# Nanobody mutations against a phage VRR-NUC domain protein

The target is a VRR-NUC domain containing protein from an uncultured Caudovirales phage.

Target sequence: MVPVPTSYQAKSDYLQNNLLILRMRESQIQSQIIHWLEKEGWLVVKIIQTNKNGWPDLQIHKLGVTIFIEVKSENGIVSELQRYRHKQLTEAGFFVFITKSLKELQHEFITISEKLRQQRLVGNLN

Starting nanobody, numbered sequentially like the target: QVQLVESGGGLVQAGGSLRLSCAASGSTFLAFQMGWYRQAPGKQRELVAAIILSGTTNYADSVKGRFTLSRDNAKNTVYLQMNSLKPEDTAVYYCNVGNSPSYWGQGTQVTVSS

Structure prediction before any mutation:
């Protein structure tokens, strides 16, 4: 006989399950982003633990450029501590992208690739 | 290596405007990210604004709404339109490409008189 949850227990289980679903979705999105960025030639570092709470999920590096990426599920919220950390990074001269999907990030990075190709066709920047 | 040529600094009265420009030559990918920093006497160099090839920009809080950074990707040149200038904007302004290694221009003086 399966126990019938109490109202308090049902609320607690509901909240815990929704948090797990959000973490699974973010993890899946993050993995897709890592794979795609590596295919595009970026050195991607997934940040597991730092001495600074609110640090972005990913650091990516290519030819003297470093970018930070915060990955969120569709319903994910950027916390106040994350916003504080992003401001610190921005003031230090870094870009921080917040993305909710591979497609959103690809749009930004494909536009960048097109502009780089355009620069080679128009300018001789030797 | 990257060469940076800055121009457009000068003396202006408070409330006035200036437009700075910086042209980068050399490595195409380092111009992926370009920006302006400033340094007033006795202070640390601080970010003013930065832009990447897509046009996405970051601004320091102190200049938001007054300064506009744009780029011409065909010329690998960035332009900083500085409006509503204040005496506290007085500094040497440096153009920069990349983060590591960072390449800097020689700087252009902006002086805003009261």

All structures and outcomes here are computed, with each effect coming from a comparison of predicted interfaces rather than a measurement.

## CDR2 and its neighbouring loops

Claim: N58→F + S100→L is predicted to bind better than the starting design. Agree or disagree?

Result: Disagree; predicted binding is far worse. Originally, N58 in CDR2 rests against target T90 and F95, while S100 in CDR3 makes a backbone-to-backbone hydrogen bond with target G64. The mutant cannot be placed reliably, so neither larger side chain can be singled out.

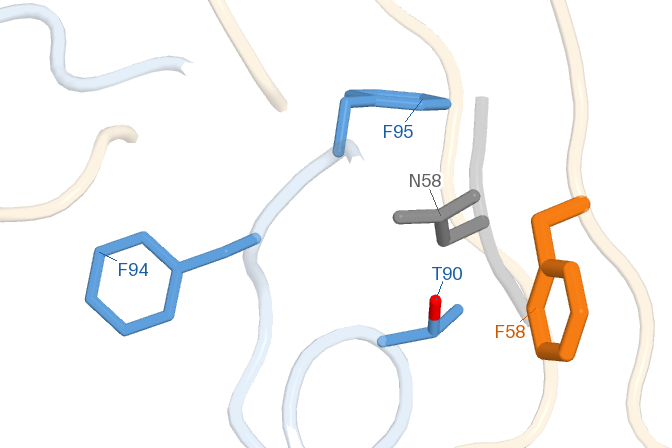
N58→F beside target T90, F94 and F95, with the old side chain gray, the new one orange and target residues blue. Dashes in these pictures mark polar contacts in a single prediction; the text goes by what most predictions agree on, which may be fewer bonds.

True or false: F29→S + L53→I strengthens predicted binding.

Result: True, it improves, and this mutant becomes the current lead. Position 29 in CDR1 has no lasting target contact either way. In CDR2, L53 touches K115 and L116 on a target helix, and in a shifted pose I53 also reaches I112 and Q119. The branched isoleucine may fit this helix better, though the pair is only tested together.

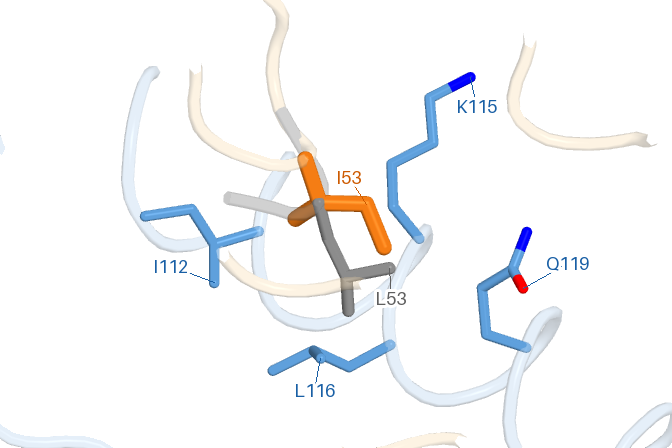
L53→I with target I112, K115, L116 and Q119.

## CDR1 and the hydrophobic patch

Is F32→P + S102→D a predicted upgrade over the current lead?

Result: No, it's a downgrade. F32 in CDR1 lies against target V65, I67 and I112, whereas P32 meets L63, V65 and L116 as the binder shifts. Position 102 in CDR3 forms no stable contact before or after. Proline probably covers this greasy patch less well.

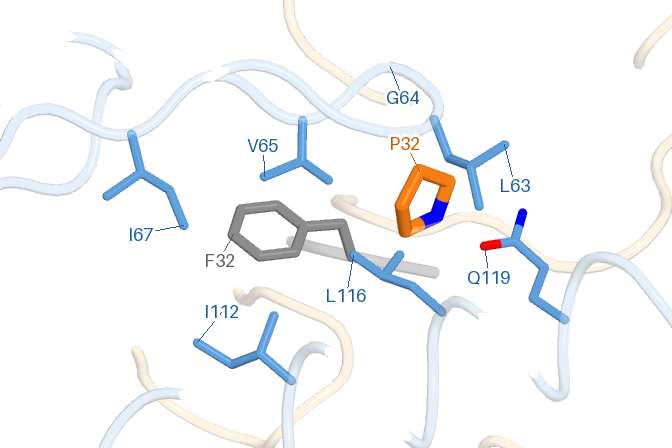
F32→P with nearby target residues, including L63, V65, I67, I112 and L116.

Claim: T28→K + F32→G beats the current lead in predicted binding. Agree or disagree?

Result: Disagree; it is predicted to bind worse. K28 in CDR1 gives up the threonine's contacts with target Q119 and G123. G32, lacking a side chain, only grazes target V65, L116 and Q119, and the pose moves. Again, lost hydrophobic bulk is a plausible cause.

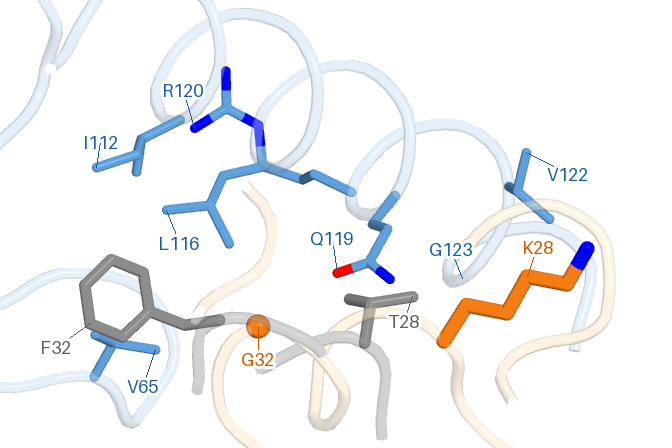
T28→K + F32→G with target residues including V65, I112, L116, Q119 and G123.

## Where CDR2 and CDR3 meet the target

True or false: S54→L + S100→A tightens predicted binding.

Result: False; it gets much weaker, and no dependable pose emerges. S54 in CDR2 hydrogen-bonds to target E108 and touches T111, and leucine has no hydroxyl to offer that carboxylate. Alanine could in principle keep the binder's backbone bond to target G64, so its role is unclear.

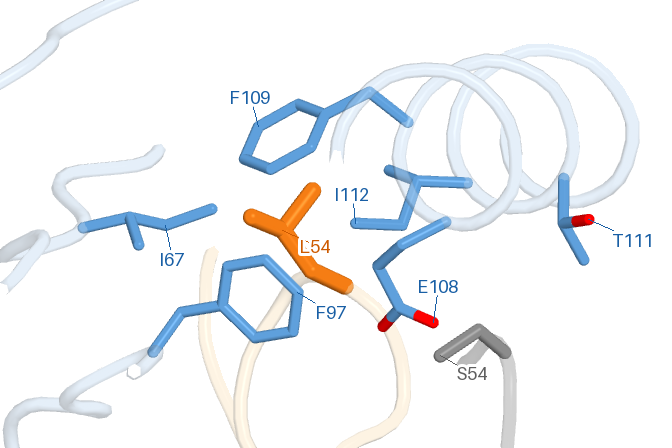
S54→L overlaid on the earlier pose, near target E108, T111 and I112.

Is I52→L + N99→A an upgrade in predicted binding?

Result: Yes, a large one, and it becomes the current lead. In CDR2, I52 touches target F95 and I112, while L52 sits against I67, F95 and F97 on the target's strands. In CDR3, N99 hydrogen-bonds to the backbone of target T66, and A99 instead rests on G64.

The pose shifts, and binder F32 trades target I67 for W42, K62 and L63. Better nonpolar packing may outweigh the lost hydrogen bonds, but neither mutation can take sole credit.

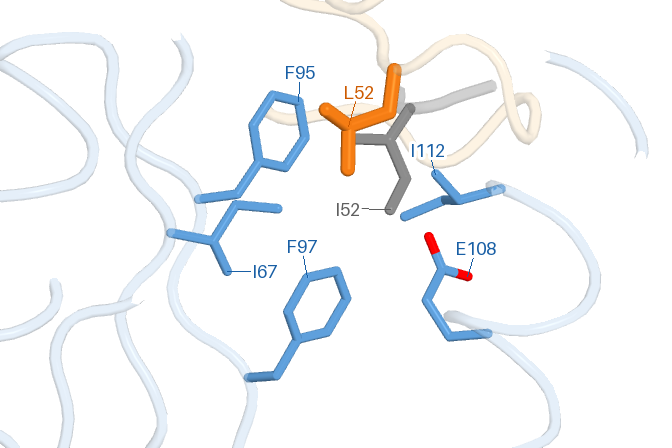
I52→L with target I67, F95, F97, E108 and I112.

Claim: I53→D + T56→K is a better predicted binder than the current lead. Agree or disagree?

Result: Disagree; it is predicted to be far worse. D53 replaces isoleucine's packing along the target helix with a backbone hydrogen bond to I112. K56 in CDR2 still touches target F95 and F97 but loses threonine's hydrogen bond to E108, with no salt bridge in exchange. Charge seems a poor substitute for the original fit.

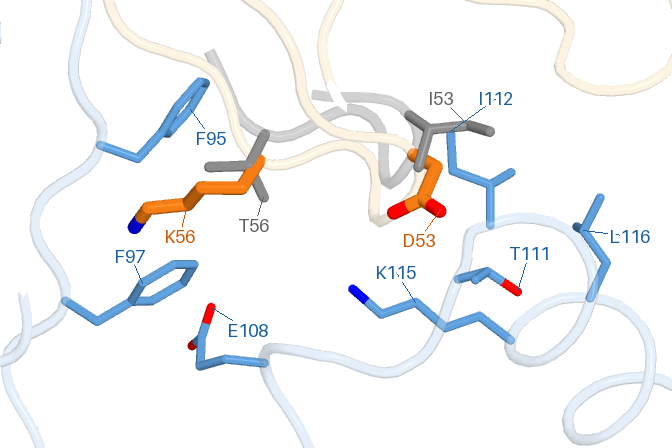
I53→D + T56→K with target residues including F95, F97, E108 and I112.

True or false: A31→N + S100→Y improves predicted binding.

Result: False; it drops sharply, with no trustworthy pose. A31 in CDR1 has no regular target contact, and S100 bonds to target G64 through its backbone. Small and large replacements for S100 have now fared alike, always alongside another mutation, and the contacts don't explain why.

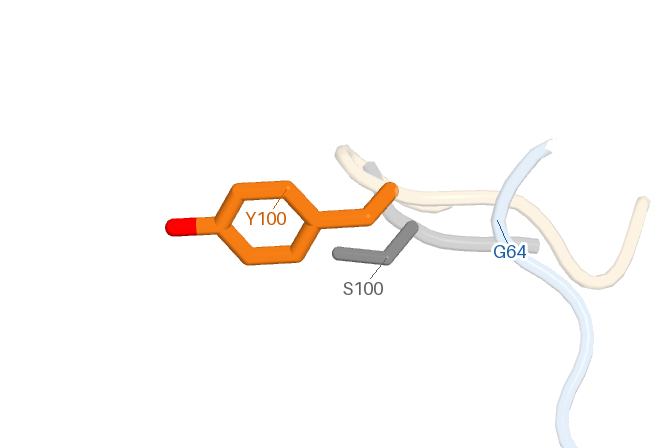
S100→Y overlaid on the earlier pose, beside target G64.

## The CDR1 contact surface

Is T28→G + F32→L a predicted upgrade?

Result: No, it's a sideways move, so the current lead stays. L32 keeps phenylalanine's contacts with target W42, K62, L63, V65 and I112, though not L116. G28 lets go of target Q119, which the backbone of binder A31 now hydrogen-bonds. Leucine appears to supply enough hydrophobic bulk. CDR3's contacts with target G64 also vanish, suggesting they are not indispensable.

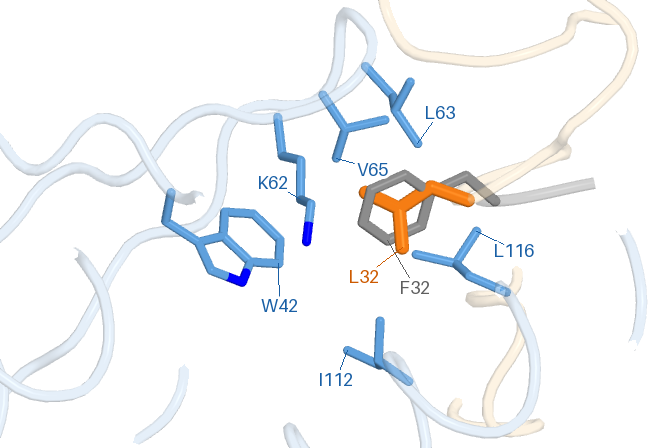
F32→L with target W42, K62, L63, V65, I112 and L116.

## CDR2 against the strands and helices

Claim: N58→G + G98→L is expected to outperform the current lead. Agree or disagree?

Result: Disagree; predicted binding is far worse, and the pose is unresolved. In the lead, N58 touches target T90 and F95 and hydrogen-bonds to the backbone of F94. Glycine removes that side chain, while leucine may crowd the spot where G98 in CDR3 brushes target G64 and V65.

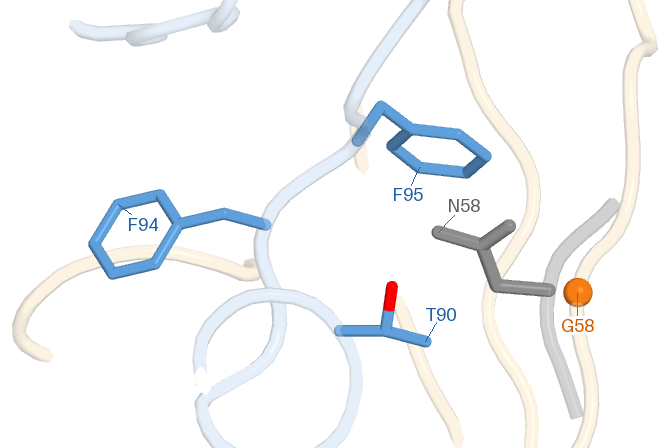
N58→G overlaid on the earlier pose, near target T90, F94 and F95.

True or false: I53→P + N58→I strengthens predicted binding.

Result: False; it weakens greatly, leaving no reliable placement. Proline at 53 constrains the loop and may spoil its fit against target I112, K115, L116 and Q119. Isoleucine at 58 has no amide for the bond to target F94.

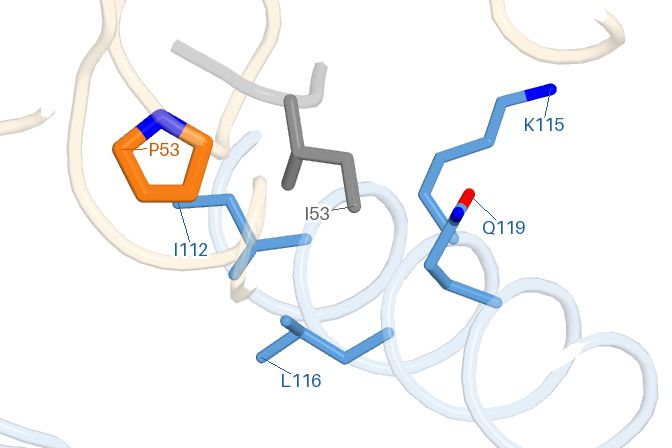
I53→P overlaid on the earlier pose, near target I112, K115, L116 and Q119.

Is T28→N + N58→G an upgrade in predicted binding?

Result: No, it's a steep downgrade. N28 loses target Q119, and G58 leaves T90, F94 and F95 to skim I110. Since T28's contact was lost earlier without net cost, N58→G is the likelier cause.

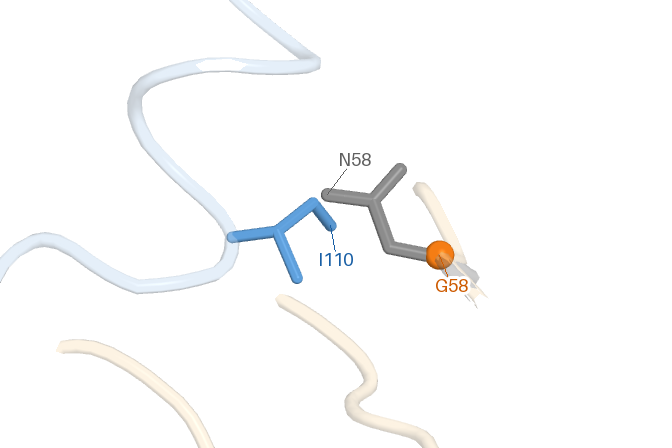
N58→G near target I110, with the old binder overlaid on the new pose.

Claim: T56→L + N58→P is predicted to bind better than the current lead. Agree or disagree?

Result: Disagree; it is predicted to bind far worse and finds no convincing pose. Neither new side chain can hydrogen-bond as T56 does to target E108, or N58 to F94. These polar links may help position CDR2 over target F95.

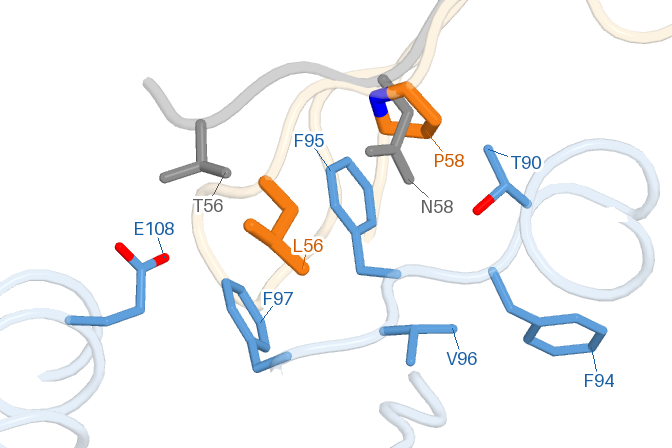
T56→L + N58→P overlaid on the earlier pose, near target residues including F94, F95, F97 and E108.

True or false: L52→F + I53→V improves predicted binding.

Result: False; it becomes far weaker. The binder relocates, with F52 abandoning target I67, F95 and F97 for W36, E40, Q106, F109 and I110. V53 swaps its helix packing for a backbone hydrogen bond to target E40. Both remain hydrophobic, so size and shape probably matter too.

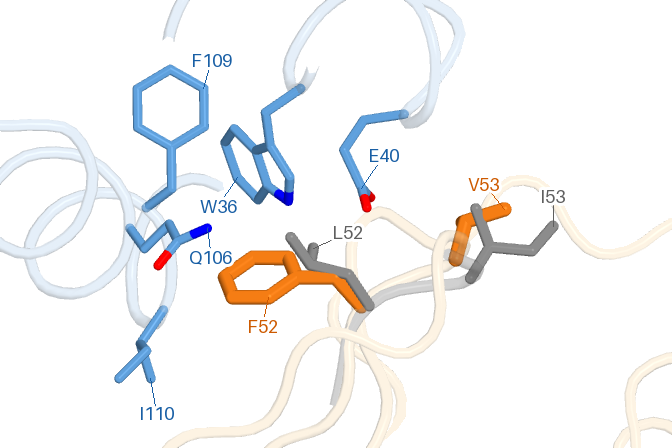
L52→F + I53→V near target W36, E40, Q106, F109 and I110, with the old binder overlaid on the new pose.

## Contacts shared between CDR1 and CDR2

Is Q33→I + T56→L a predicted upgrade?

Result: No, it's a major downgrade. I33 in CDR1 keeps target F95 and adds V65, but lacks glutamine's hydrogen bond to the G93 backbone. L56 keeps target F95 and F97 but cannot bond to E108. Packing alone apparently fails to replace these polar links.

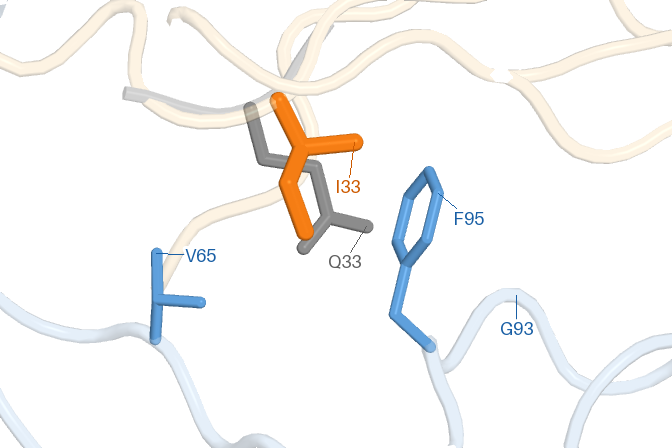
Q33→I with target V65, G93 and F95.

Claim: F32→I + L52→A gives stronger predicted binding. Agree or disagree?

Result: Disagree; it is far weaker, with no credible pose. Alanine is probably too short to fill L52's place against target I67, F95 and F97. Isoleucine branches closer to the backbone than leucine or phenylalanine and may also sit poorly against target W42 and V65.

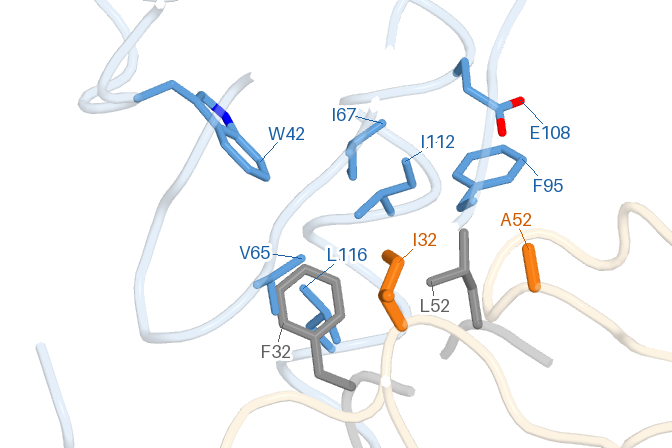
F32→I + L52→A with target residues including W42, V65, I67, F95 and I112.

True or false: T28→L + I53→E strengthens predicted binding.

Result: False; it falls steeply, and the pose is uncertain. Leucine replaces the threonine touching target Q119, while glutamate puts charge where isoleucine meets target I112 and L116. As with aspartate, nearby target K115 does not seem to compensate.

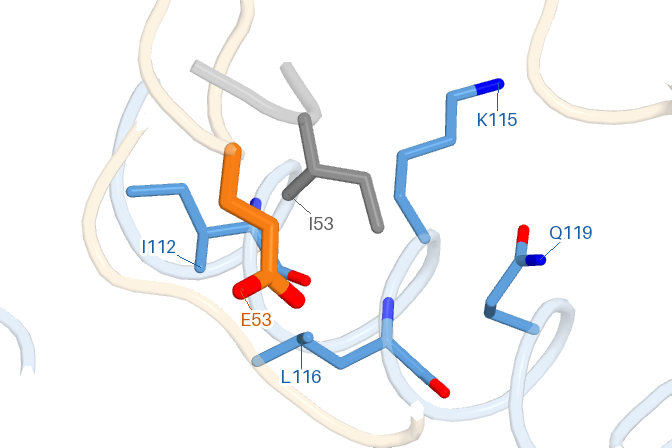
I53→E overlaid on the earlier pose, near target I112, K115, L116 and Q119.

## What this target wants

The best design carries F29→S + I52→L + L53→I + N99→A and is predicted to bind far better than the start, with a confidently modelled interface.

Final sequence: QVQLVESGGGLVQAGGSLRLSCAASGSTSLAFQMGWYRQAPGKQRELVAAILISGTTNYADSVKGRFTLSRDNAKNTVYLQMNSLKPEDTAVYYCNVGASPSYWGQGTQVTVSS

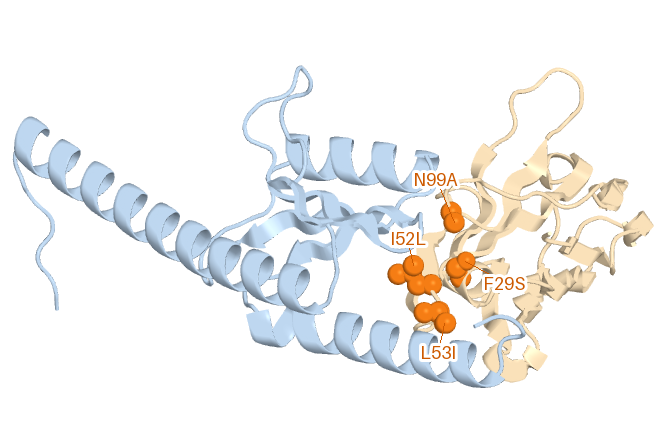
The final complex, with the target pale blue, the binder pale orange and side chains changed from the start as orange spheres.

The predictions favor well-fitted hydrophobic side chains at the centre. Binder position 32 suits phenylalanine or leucine, facing target W42, L63, V65 and I112. Leucine at 52 covers target I67, F95 and F97, and isoleucine at 53 lies along the target helix from I112 to Q119.

Around them, the predictions favor keeping polar side chains: binder Q33 and N58 for the backbones of target G93 and F94, and binder S54 and T56 for target E108. Small residues at binder positions 98 to 100, including the serine, are the safer choice.

They disfavor glycine or proline at binder position 32, a much larger or smaller residue at 52, charge or proline at 53, and every replacement tried for N58. Because all mutations came in pairs, these single-position preferences remain inferences.